# A nanobody against the helical face of a Novosphingobium HPt domain

The surface covered by this nanobody was a mostly helical face of an HPt domain-containing protein from Novosphingobium. Leucines lay across its middle, with polar side chains around them, a tryptophan at one end and a short loop at the other. All structures and effects on binding described here came from a structure prediction model, so they are presumably sensible estimates, but none was measured.

Target sequence: MDLIDRELTLSQFEALPPEVVAPLCEATASDLREWSLRLLEAVVAEDPEAVRRARHSLKGLCANFGADSVMQHAGGDLRPPEARARFQDCIEATITAVLAIAAPLIPQ

Starting nanobody: QLQLVESGGGLVQAGGSMRLSCAASGSIFNRPMGWHRQAPGKQRELVAAIFLRVPIYDDSVKGRFTISRDNTKNTVYLQMNSLKVEDTAVYYCARAENFGGEPDYWGQGTQVTVSS

This is the structural model for those sequences.
């Protein structure tokens, strides 16, 4: 699975006024991290409604970037600690990939 | 099947203010949401959009209109201040699958009429 759809992600940022690219990157990273932590907390707490809400939020956010690897991990069995660690690594790798595409589009 | 229902439109005098609301029947969390408008005989045009707390405005409304959302209520708002006669239009709420893409869900529209 790809971390992101690079062509889709580039086209999204190119369509935006340049001044909003940096704040959108910051919001994207913040929300991916927040919902990933909420998902992991919900799994550990055995709270299926919180799991459902966190997965739904991640799905909506990931759709903007074609972040299929995040969604595959988020939809899997996250009870094993090593699965949770791989999911968090995937989240950080995805953030890095999105920011790398957006960086040339940010005004000095 | 997401449904979007606009409210808050009506008649207002130039220089006045109005707030539109868009209630969604399902979650709009982390989806690009926007307001479009269509004046008689004109093409539908983007007015404002919001994604992850980052708003975007058409130049004709910058400084006068404010888009916001309340994720706990699945509602998007458009606060319109310093209204002009040329703001007269049907205003539509819209959702897109991803930012920069064409909307995939539209509301029925709410009429805003600005009288001089």
């Amino acid at each position: 699975m790809d971390l992101i759809d690079r062509e889709l992600t580039l086209s999204q940022f190119e369509a935006l006024p340049p001044e909003v690219v940096a704040p959108l990157c910051e919001a994207t990273a913040s929300d991916l991290r927040e919902w990933s932590l909420r998902l992991l907390e919900a799994v550990v707490a055995e709270d299926p409604e919180a799991v459902r809400r966190a997965r739904h939020s991640l799905k909506g956010l990931c759709a903007n970037f074609g972040a299929d690897s995040v969604m595959q991990h988020a939809g899997g069995d996250l009870r094993p600690p090593e699965a949770r660690a791989r999911f968090q690594d995937c989240i950080e790798a995805t953030i890095t990939a999105v920011l790398a595409i957006a960086a040339p589009l940010i005004p000095q | 099947q997401l449904q979007l229902v606009e409210s808050g439109g009506g008649l207002v005098q130039a220089g006045g203010s109005m707030r539109l609301s868009c209630a969604a029947s399902g979650s709009i969390f982390n989806r690009p949401m926007g307001w479009h408008r269509q004046a008689p005989g004109k093409q539908r045009e983007l007015v404002a959009a919001i994604f992850l707390r980052v708003p975007i405005y058409d130049d004709s409304v910058k400084g006068r209109f404010t888009i916001s959302r309340d994720n706990t209520k699945n509602t998007v708002y458009l606060q319109m201040n310093s209204l002009k006669v040329e703001d007269t239009a049907v205003y539509y709420c819209a959702r897109a699958e991803n930012f920069g893409g064409e909307p995939d869900y539209w509301g029925q529209g709410t009429q805003v009429t600005v009288s001089s």

Numbering is sequential along each chain, with no antibody scheme, and all substitutions were in the binder. Initially, the first binding loop, CDR1, lay against target Trp35 and the helix carrying Gly60. CDR2 covered target Leu24 and its neighbours, and CDR3 met target Gln12. Each variant was built from the best design so far and compared with it.

## The rim around target Gly60 and Gln12

Asn30 to Phe with Asn98 to Arg was disfavored by the calculation. Phe30 stayed against target Ser57 and Gly60, but gave up the asparagine's hydrogen bond to the Ser57 backbone and its contact with Leu61. Arg98 reached target Leu8 as well as Gln12, while binder Leu52 lost target Thr28.

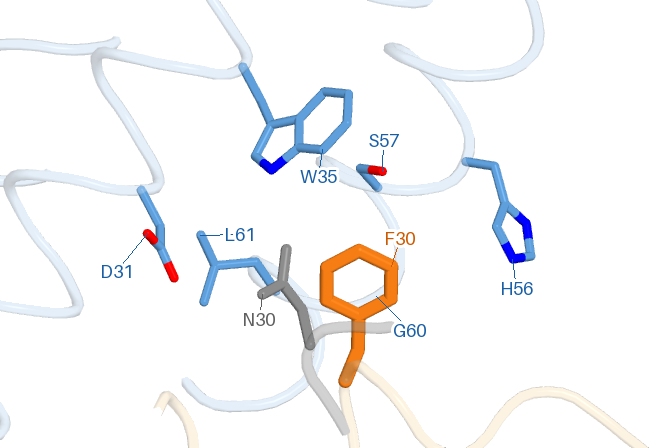
Asn30 to Phe near target Ser57, Gly60 and Leu61, with the old side chain gray, the new one orange and target residues blue. Here and below, any dashes link polar atoms that lie close in one sampled model; the text counts only contacts that most of the models share.

Arg31 to Gln, Ile56 to Trp and Asn98 to Trp together reduced predicted binding. Gln31 let go of target Gly60, and Trp56 merely kept the isoleucine's partners. Trp98 spread over target Leu16, Leu24, Asn64 and Phe65, but binder Phe99 lost Leu24 and its backbone hydrogen bond to Gln12, suggesting that the adjacent rings competed for one patch.

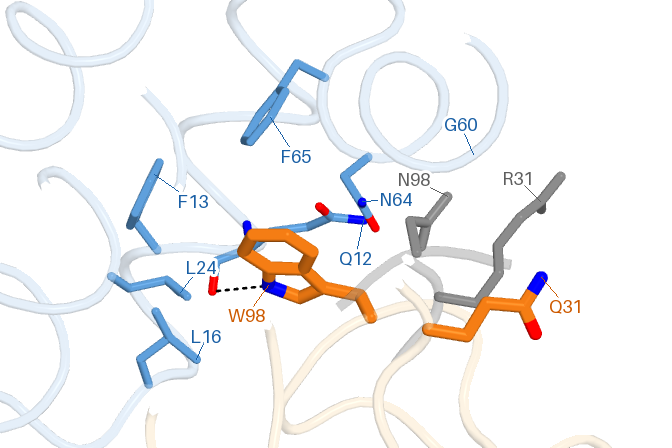
Asn98 to Trp and Arg31 to Gln, with target Gln12, Leu16, Leu24 and Gly60.

With Phe29 to Ser, Arg53 to Lys and Phe99 to Leu, the modelled interaction got weaker. Ser29 no longer reached target Trp35, and Lys53, though still positive, did not keep the salt bridge to target Asp31. The smaller Leu99 retained target Leu16 but lost Leu24 and a backbone hydrogen bond to Asn64.

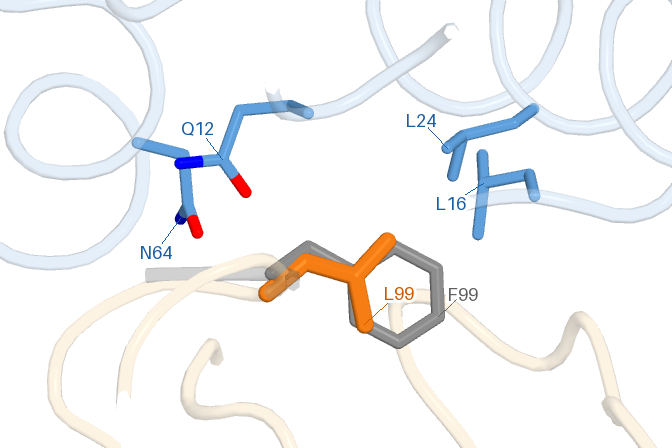
Phe99 to Leu beside target Gln12, Leu16, Leu24 and Asn64.

## Target Leu24 and its surroundings

Phe51 to Tyr, Leu52 to Gln and Gly100 to Leu were strongly disfavored as a set. Leu52 had nestled among target Leu24, Ala27, Thr28 and Leu61. Glutamine hydrogen-bonded to Thr28 but left both leucines, probably a poor trade on a nonpolar surface. Tyr51 lost target Asn64, and the backbone hydrogen bonds from CDR3 to target Gln12 disappeared.

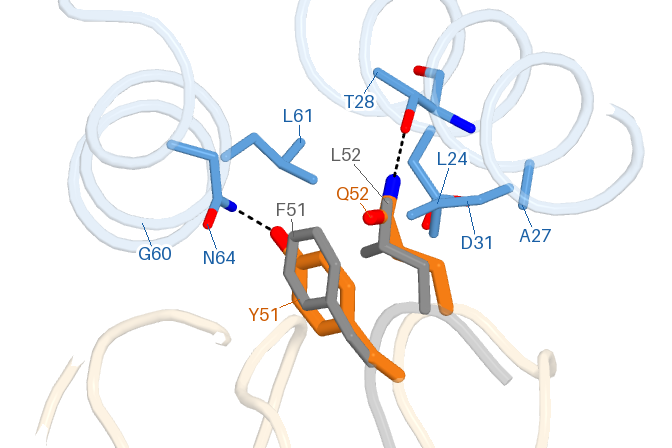
Leu52 to Gln and Phe51 to Tyr, with target Leu24, Thr28, Leu61 and Asn64.

After Pro32 to Glu, Ile56 to Arg and Asn98 to Tyr, predicted binding was sharply reduced. The nanobody could not be placed reliably, so no new contacts could explain the result. Ile56 had rested on target Pro17 and Val20, which offer a charged side chain little compensation for shedding water.

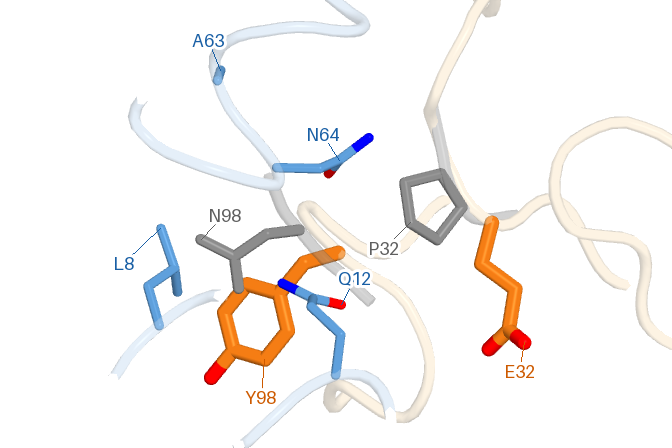
Asn98 to Tyr and Pro32 to Glu, with target Leu8, Gln12 and Asn64.

Arg31 to Gly with Phe99 to Leu was predicted to diminish binding. Position 31 lost target Gly60, and Leu99 again gave up target Leu24 and the hydrogen bond to Asn64. The repetition suggested that a phenyl ring spanned this site better than leucine.

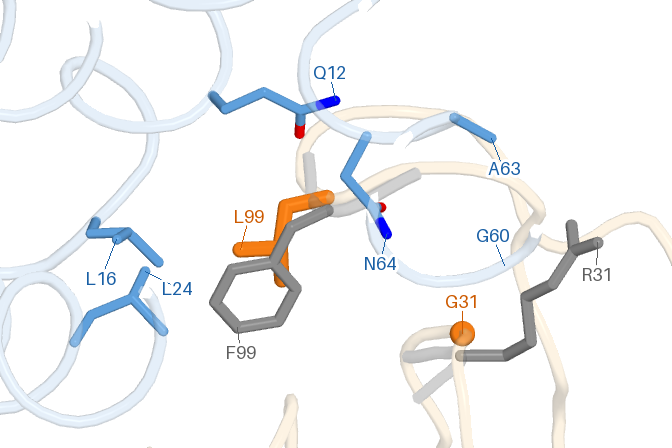
Phe99 to Leu and Arg31 to Gly, with target Leu16, Leu24, Gly60 and Asn64.

When Arg31 to His was paired with Arg53 to Lys, the modelled interface deteriorated. Both the contact with target Gly60 and the salt bridge to target Asp31 vanished. Arginine's longer reach and forked guanidinium group may have suited that carboxylate better than lysine's single amine.

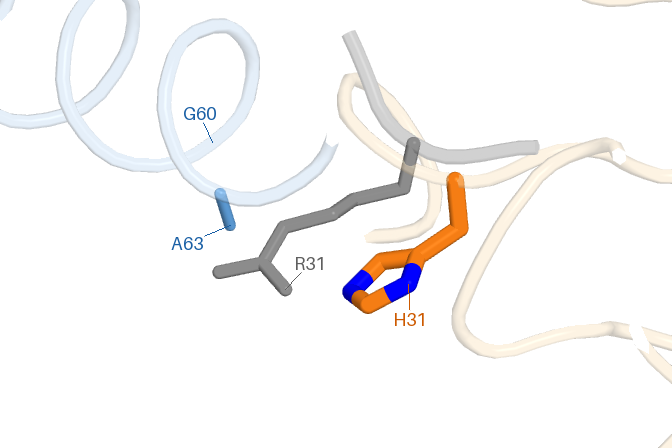
Arg31 to His beside target Gly60 and Ala63.

## Around target Gln12 and Leu16

Glu97 to Arg, Asn98 to Ser and Gly100 to Leu greatly improved predicted binding, and all three were carried forward. Glu97 had only grazed the target, whereas Arg97 lay against target Leu8 and hydrogen-bonded through its backbone to Gln12. Ser98 added target Ser11, and Leu100 exchanged glycine's hydrogen bond for nonpolar contact with target Ala15 and Leu16. Elsewhere, binder Arg31 gained a hydrogen bond to target Asn64, while Asn30 lost its bond to Ser57. Wider coverage by CDR3 was a plausible cause, though no substitution was tested alone.

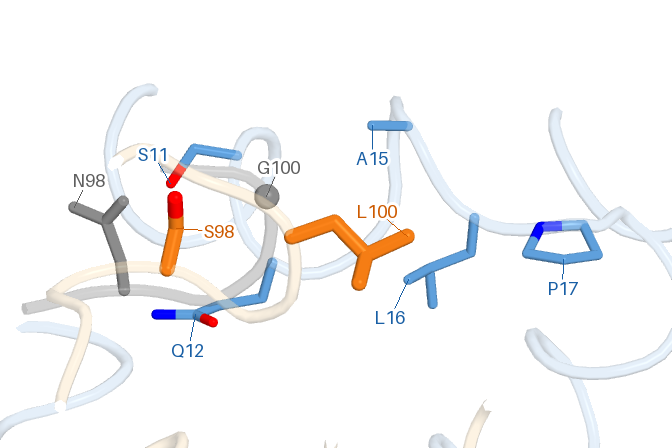
Asn98 to Ser and Gly100 to Leu near target Ser11, Gln12, Ala15 and Leu16, with the old binder laid onto the new pose.

Phe29 to His, Phe51 to Tyr and Phe99 to Tyr made the modelled interaction much weaker, and no dependable pose emerged. Phe51 and Phe99 had both pressed on target Leu24, where added hydroxyls may have lacked room or partners.

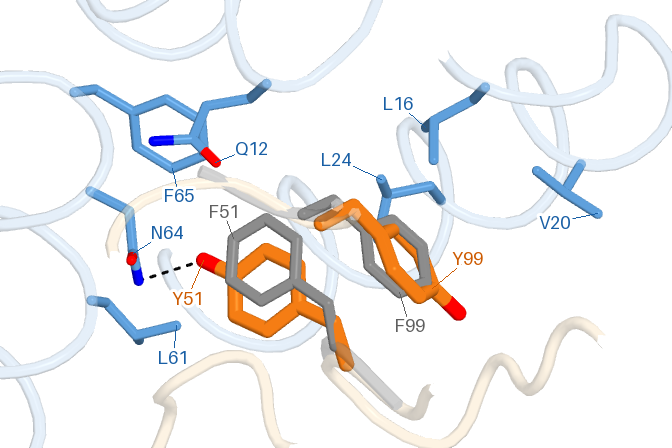
Phe51 to Tyr and Phe99 to Tyr, with target Gln12, Leu16, Leu24 and Phe65.

Phe29 to Pro with Phe51 to Lys was heavily disfavored. Pro29 lost target Trp35 and Ser57. Phe51 had touched target Gln12, Leu24, Asn64 and Phe65, but lysine met only Leu16, and the nanobody moved on the surface. A new salt bridge from binder Lys62 to target Glu19 evidently did not compensate.

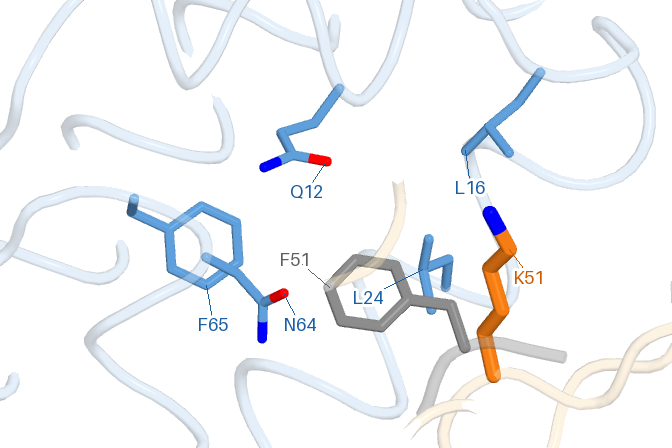
Phe51 to Lys among target Gln12, Leu16, Leu24, Asn64 and Phe65.

## The flanks at target Trp35 and Val20

Phe29 to Arg with Asn30 to Phe was predicted to boost binding, and this variant became the best design so far. Arg29 stayed on target Trp35. Phe30 kept the backbone hydrogen bond to target Asn64 and laid its ring against Trp35, Ser57, Gly60 and Leu61, where glycine leaves room on the helix. In the earlier, disfavored pairing with Arg98, Phe30 had reached only Ser57 and Gly60, so its fit apparently depended on the rest of the binder.

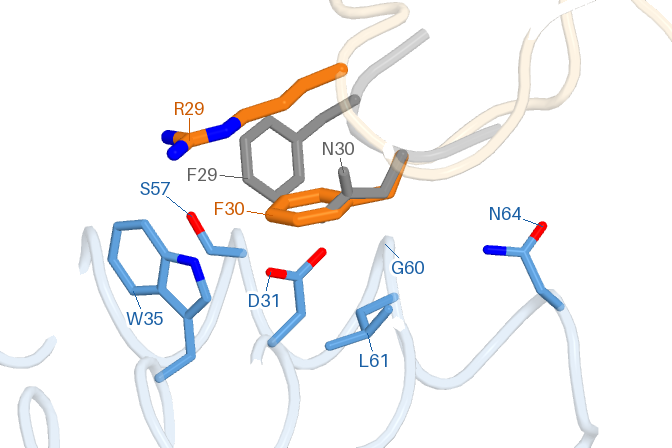
Asn30 to Phe and Phe29 to Arg, with target Trp35, Ser57, Gly60 and Leu61.

With Arg31 to Lys, Phe51 to Leu and Ile56 to Val, the modelled interface deteriorated severely. Leu51 touched target Leu16 and Leu24 but abandoned Gln12, Asn64 and Phe65, and binder Arg97 lost its hydrogen bond to Gln12. Lys31 made no lasting contact, and Val56 swapped target Leu16 for Pro17. Removing the central ring seemed the likeliest cause.

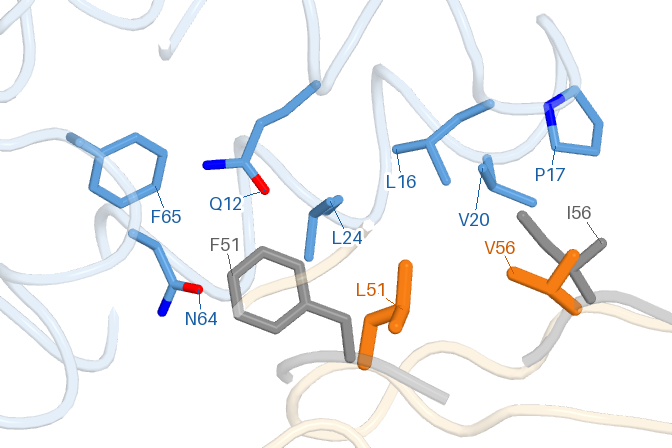
Phe51 to Leu and Ile56 to Val, with target Leu16, Pro17, Val20 and Leu24.

Combining Phe30 to Thr, Arg31 to Tyr and Pro55 to Tyr greatly reduced predicted binding. Thr30 gained a hydrogen bond to the backbone of target Leu61 but lost Trp35 and Ser57, and neither tyrosine found much to hold. Binder Phe51 also slipped off target Gln12 and Phe65.

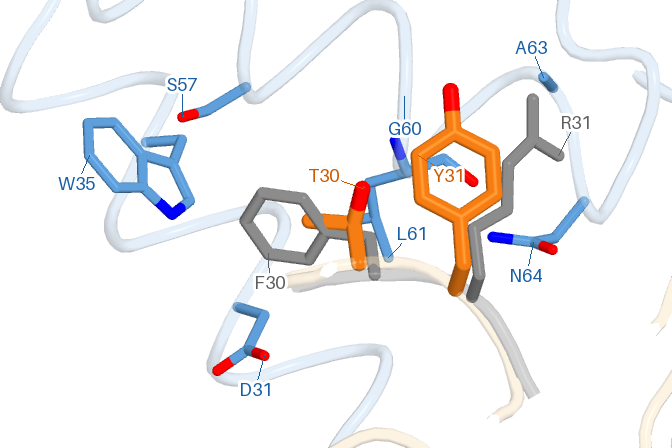
Phe30 to Thr and Arg31 to Tyr, with target Trp35, Ser57, Gly60 and Leu61.

Arg31 to Met with Ile56 to Val was favored by the calculation, and both were kept. Arg31 had by then only brushed the target, and Met31 made no stable contact. Val56 retained target Val20 and traded Leu16 for Pro17, while binder Arg29 eased off target Trp35. These contacts did not explain the gain.

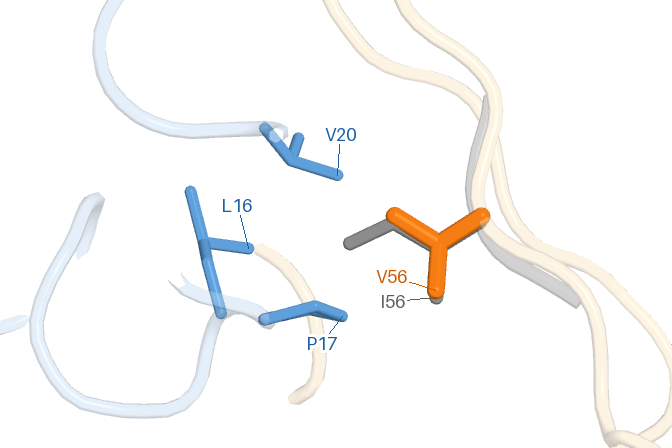
Ile56 to Val beside target Leu16, Pro17 and Val20.

Phe30 to Asn with Pro55 to Gly weakened the modelled interaction. Asn30 preserved contact with target Leu61 and the backbone bond to Asn64, but uncovered Trp35, Ser57 and Gly60. Pro55 had scarcely met target Val20, although glycine may also have loosened CDR2.

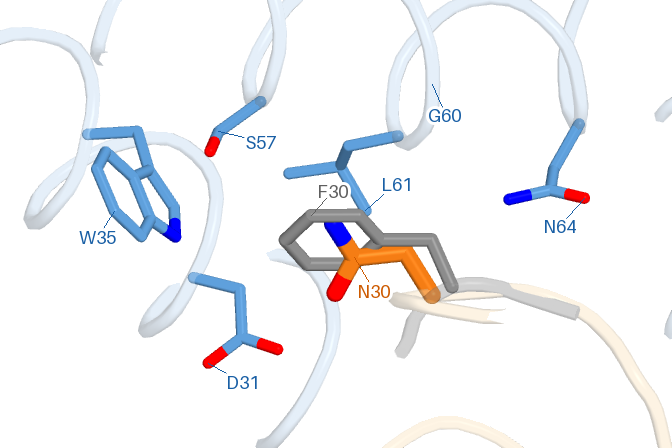
Phe30 to Asn near target Trp35, Ser57, Gly60 and Leu61.

Pro32 to Ile and Val56 to Arg were predicted to diminish binding drastically, leaving the pose uncertain. Val56 had sat on target Pro17 and Val20, while Pro32 had hardly touched the target. As in the earlier Arg56 variant, charge on a nonpolar patch could not be separated from loss of a proline that may have shaped CDR1.

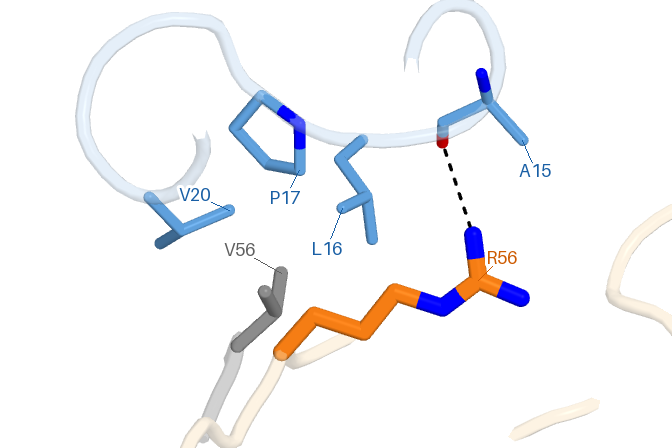
Val56 to Arg, with target Ala15, Leu16, Pro17 and Val20.

## The target helix beneath CDR2

On combining Phe30 to Ile with Leu52 to Ser, the modelled interaction got far weaker. Ile30 kept target Ser57 and Leu61 but lost Trp35, Gly60 and the bond to Asn64. Ser52 hydrogen-bonded to target Asp31 at the cost of all the leucine's packing, much as glutamine had traded nonpolar contact for a polar one.

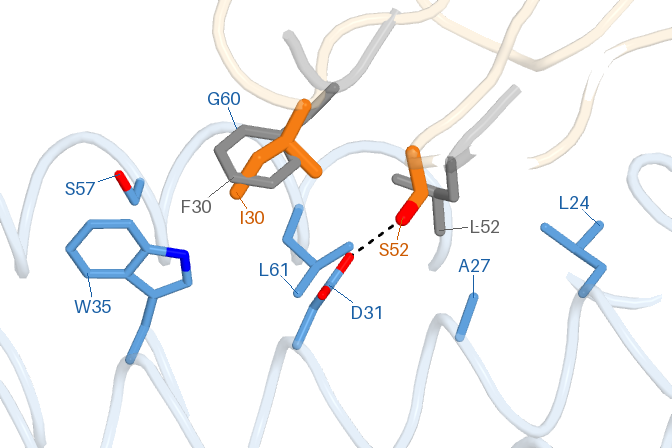
Phe30 to Ile and Leu52 to Ser, with target Leu24, Asp31, Trp35 and Leu61.

Val54 to Leu with Leu100 to Val was strongly disfavored, and the model settled on no trustworthy arrangement. Val54 had lain on target Pro23 and Leu24, and Leu100 on target Ala15 and Leu16. Both replacements were still hydrophobic, so size or branching probably mattered at one or both sites.

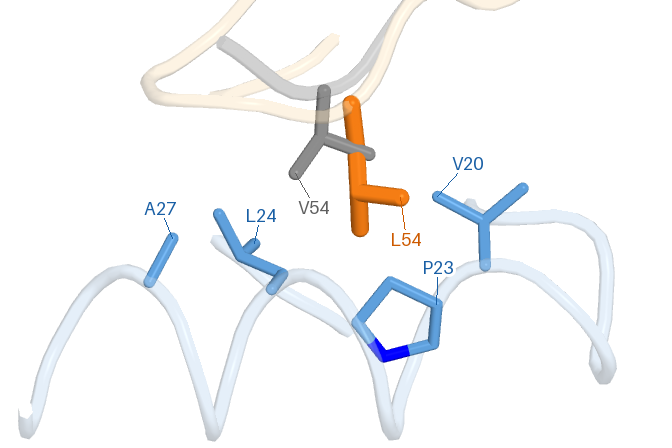
Val54 to Leu near target Val20, Pro23 and Leu24, with the variant laid onto the earlier design's pose.

Under Arg29 to Trp, Leu52 to Gln and Leu100 to Ile, predicted binding fell steeply. The pose was too doubtful to read contacts from. The result agreed with the other polar replacements of Leu52, though either accompanying substitution could have contributed.

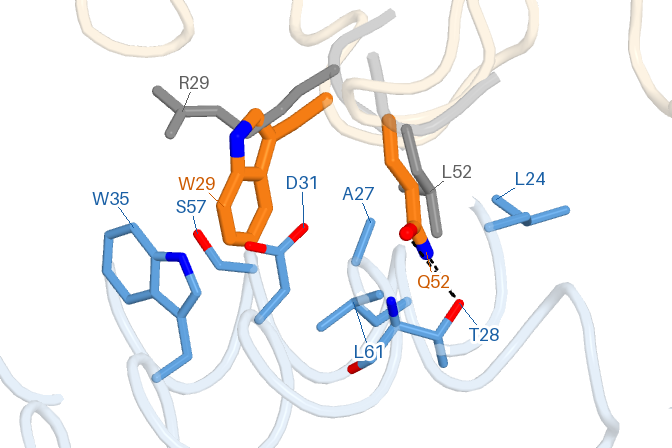
Leu52 to Gln and Arg29 to Trp, with target Leu24, Thr28, Trp35 and Leu61.

## The whole interface

The best design overall was the variant that added Met31 and Val56 to Arg29, Phe30, Arg97, Ser98 and Leu100. Its predicted binding was much improved over the start, and its interface was modelled with confidence.

Final nanobody: QLQLVESGGGLVQAGGSMRLSCAASGSIRFMPMGWHRQAPGKQRELVAAIFLRVPVYDDSVKGRFTISRDNTKNTVYLQMNSLKVEDTAVYYCARARSFLGEPDYWGQGTQVTVSS

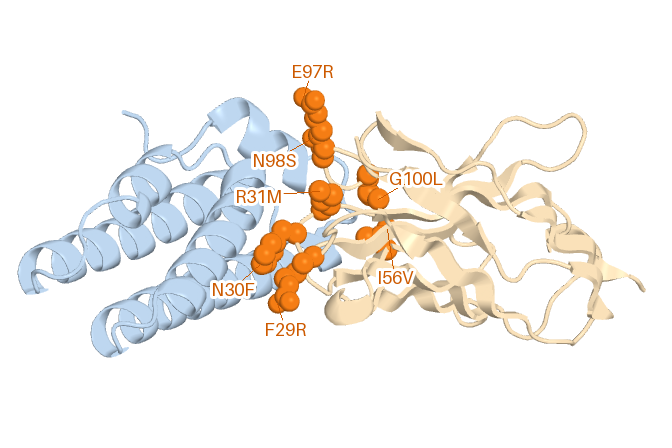
The final complex, with the target pale blue, the binder pale orange and side chains that differ from the start as orange spheres.

Although substitutions always came in groups, the predictions consistently favored a nonpolar core over target Leu24, made of phenylalanines at binder positions 51 and 99 and leucine at 52. On one side, they favored Arg53 pairing with target Asp31 and, in the later designs, Phe30 between target Trp35 and Gly60. On the other, they favored compact valines at 54 and 56, Leu100 on target Ala15 and Leu16, Ser98 bonding to target Ser11, and backbone hydrogen bonds from positions 97 and 99 to target Gln12. Binder positions 29 and 31 contributed little direct contact in the end.

The calculation disfavored variants with polar residues at 52, tyrosine or leucine at 51 or 99, lysine at 51 or 53, or arginine at 56 alongside loss of Pro32. New hydrogen bonds and salt bridges did not rescue variants that gave up the packing of Phe30, Phe51 or Leu52.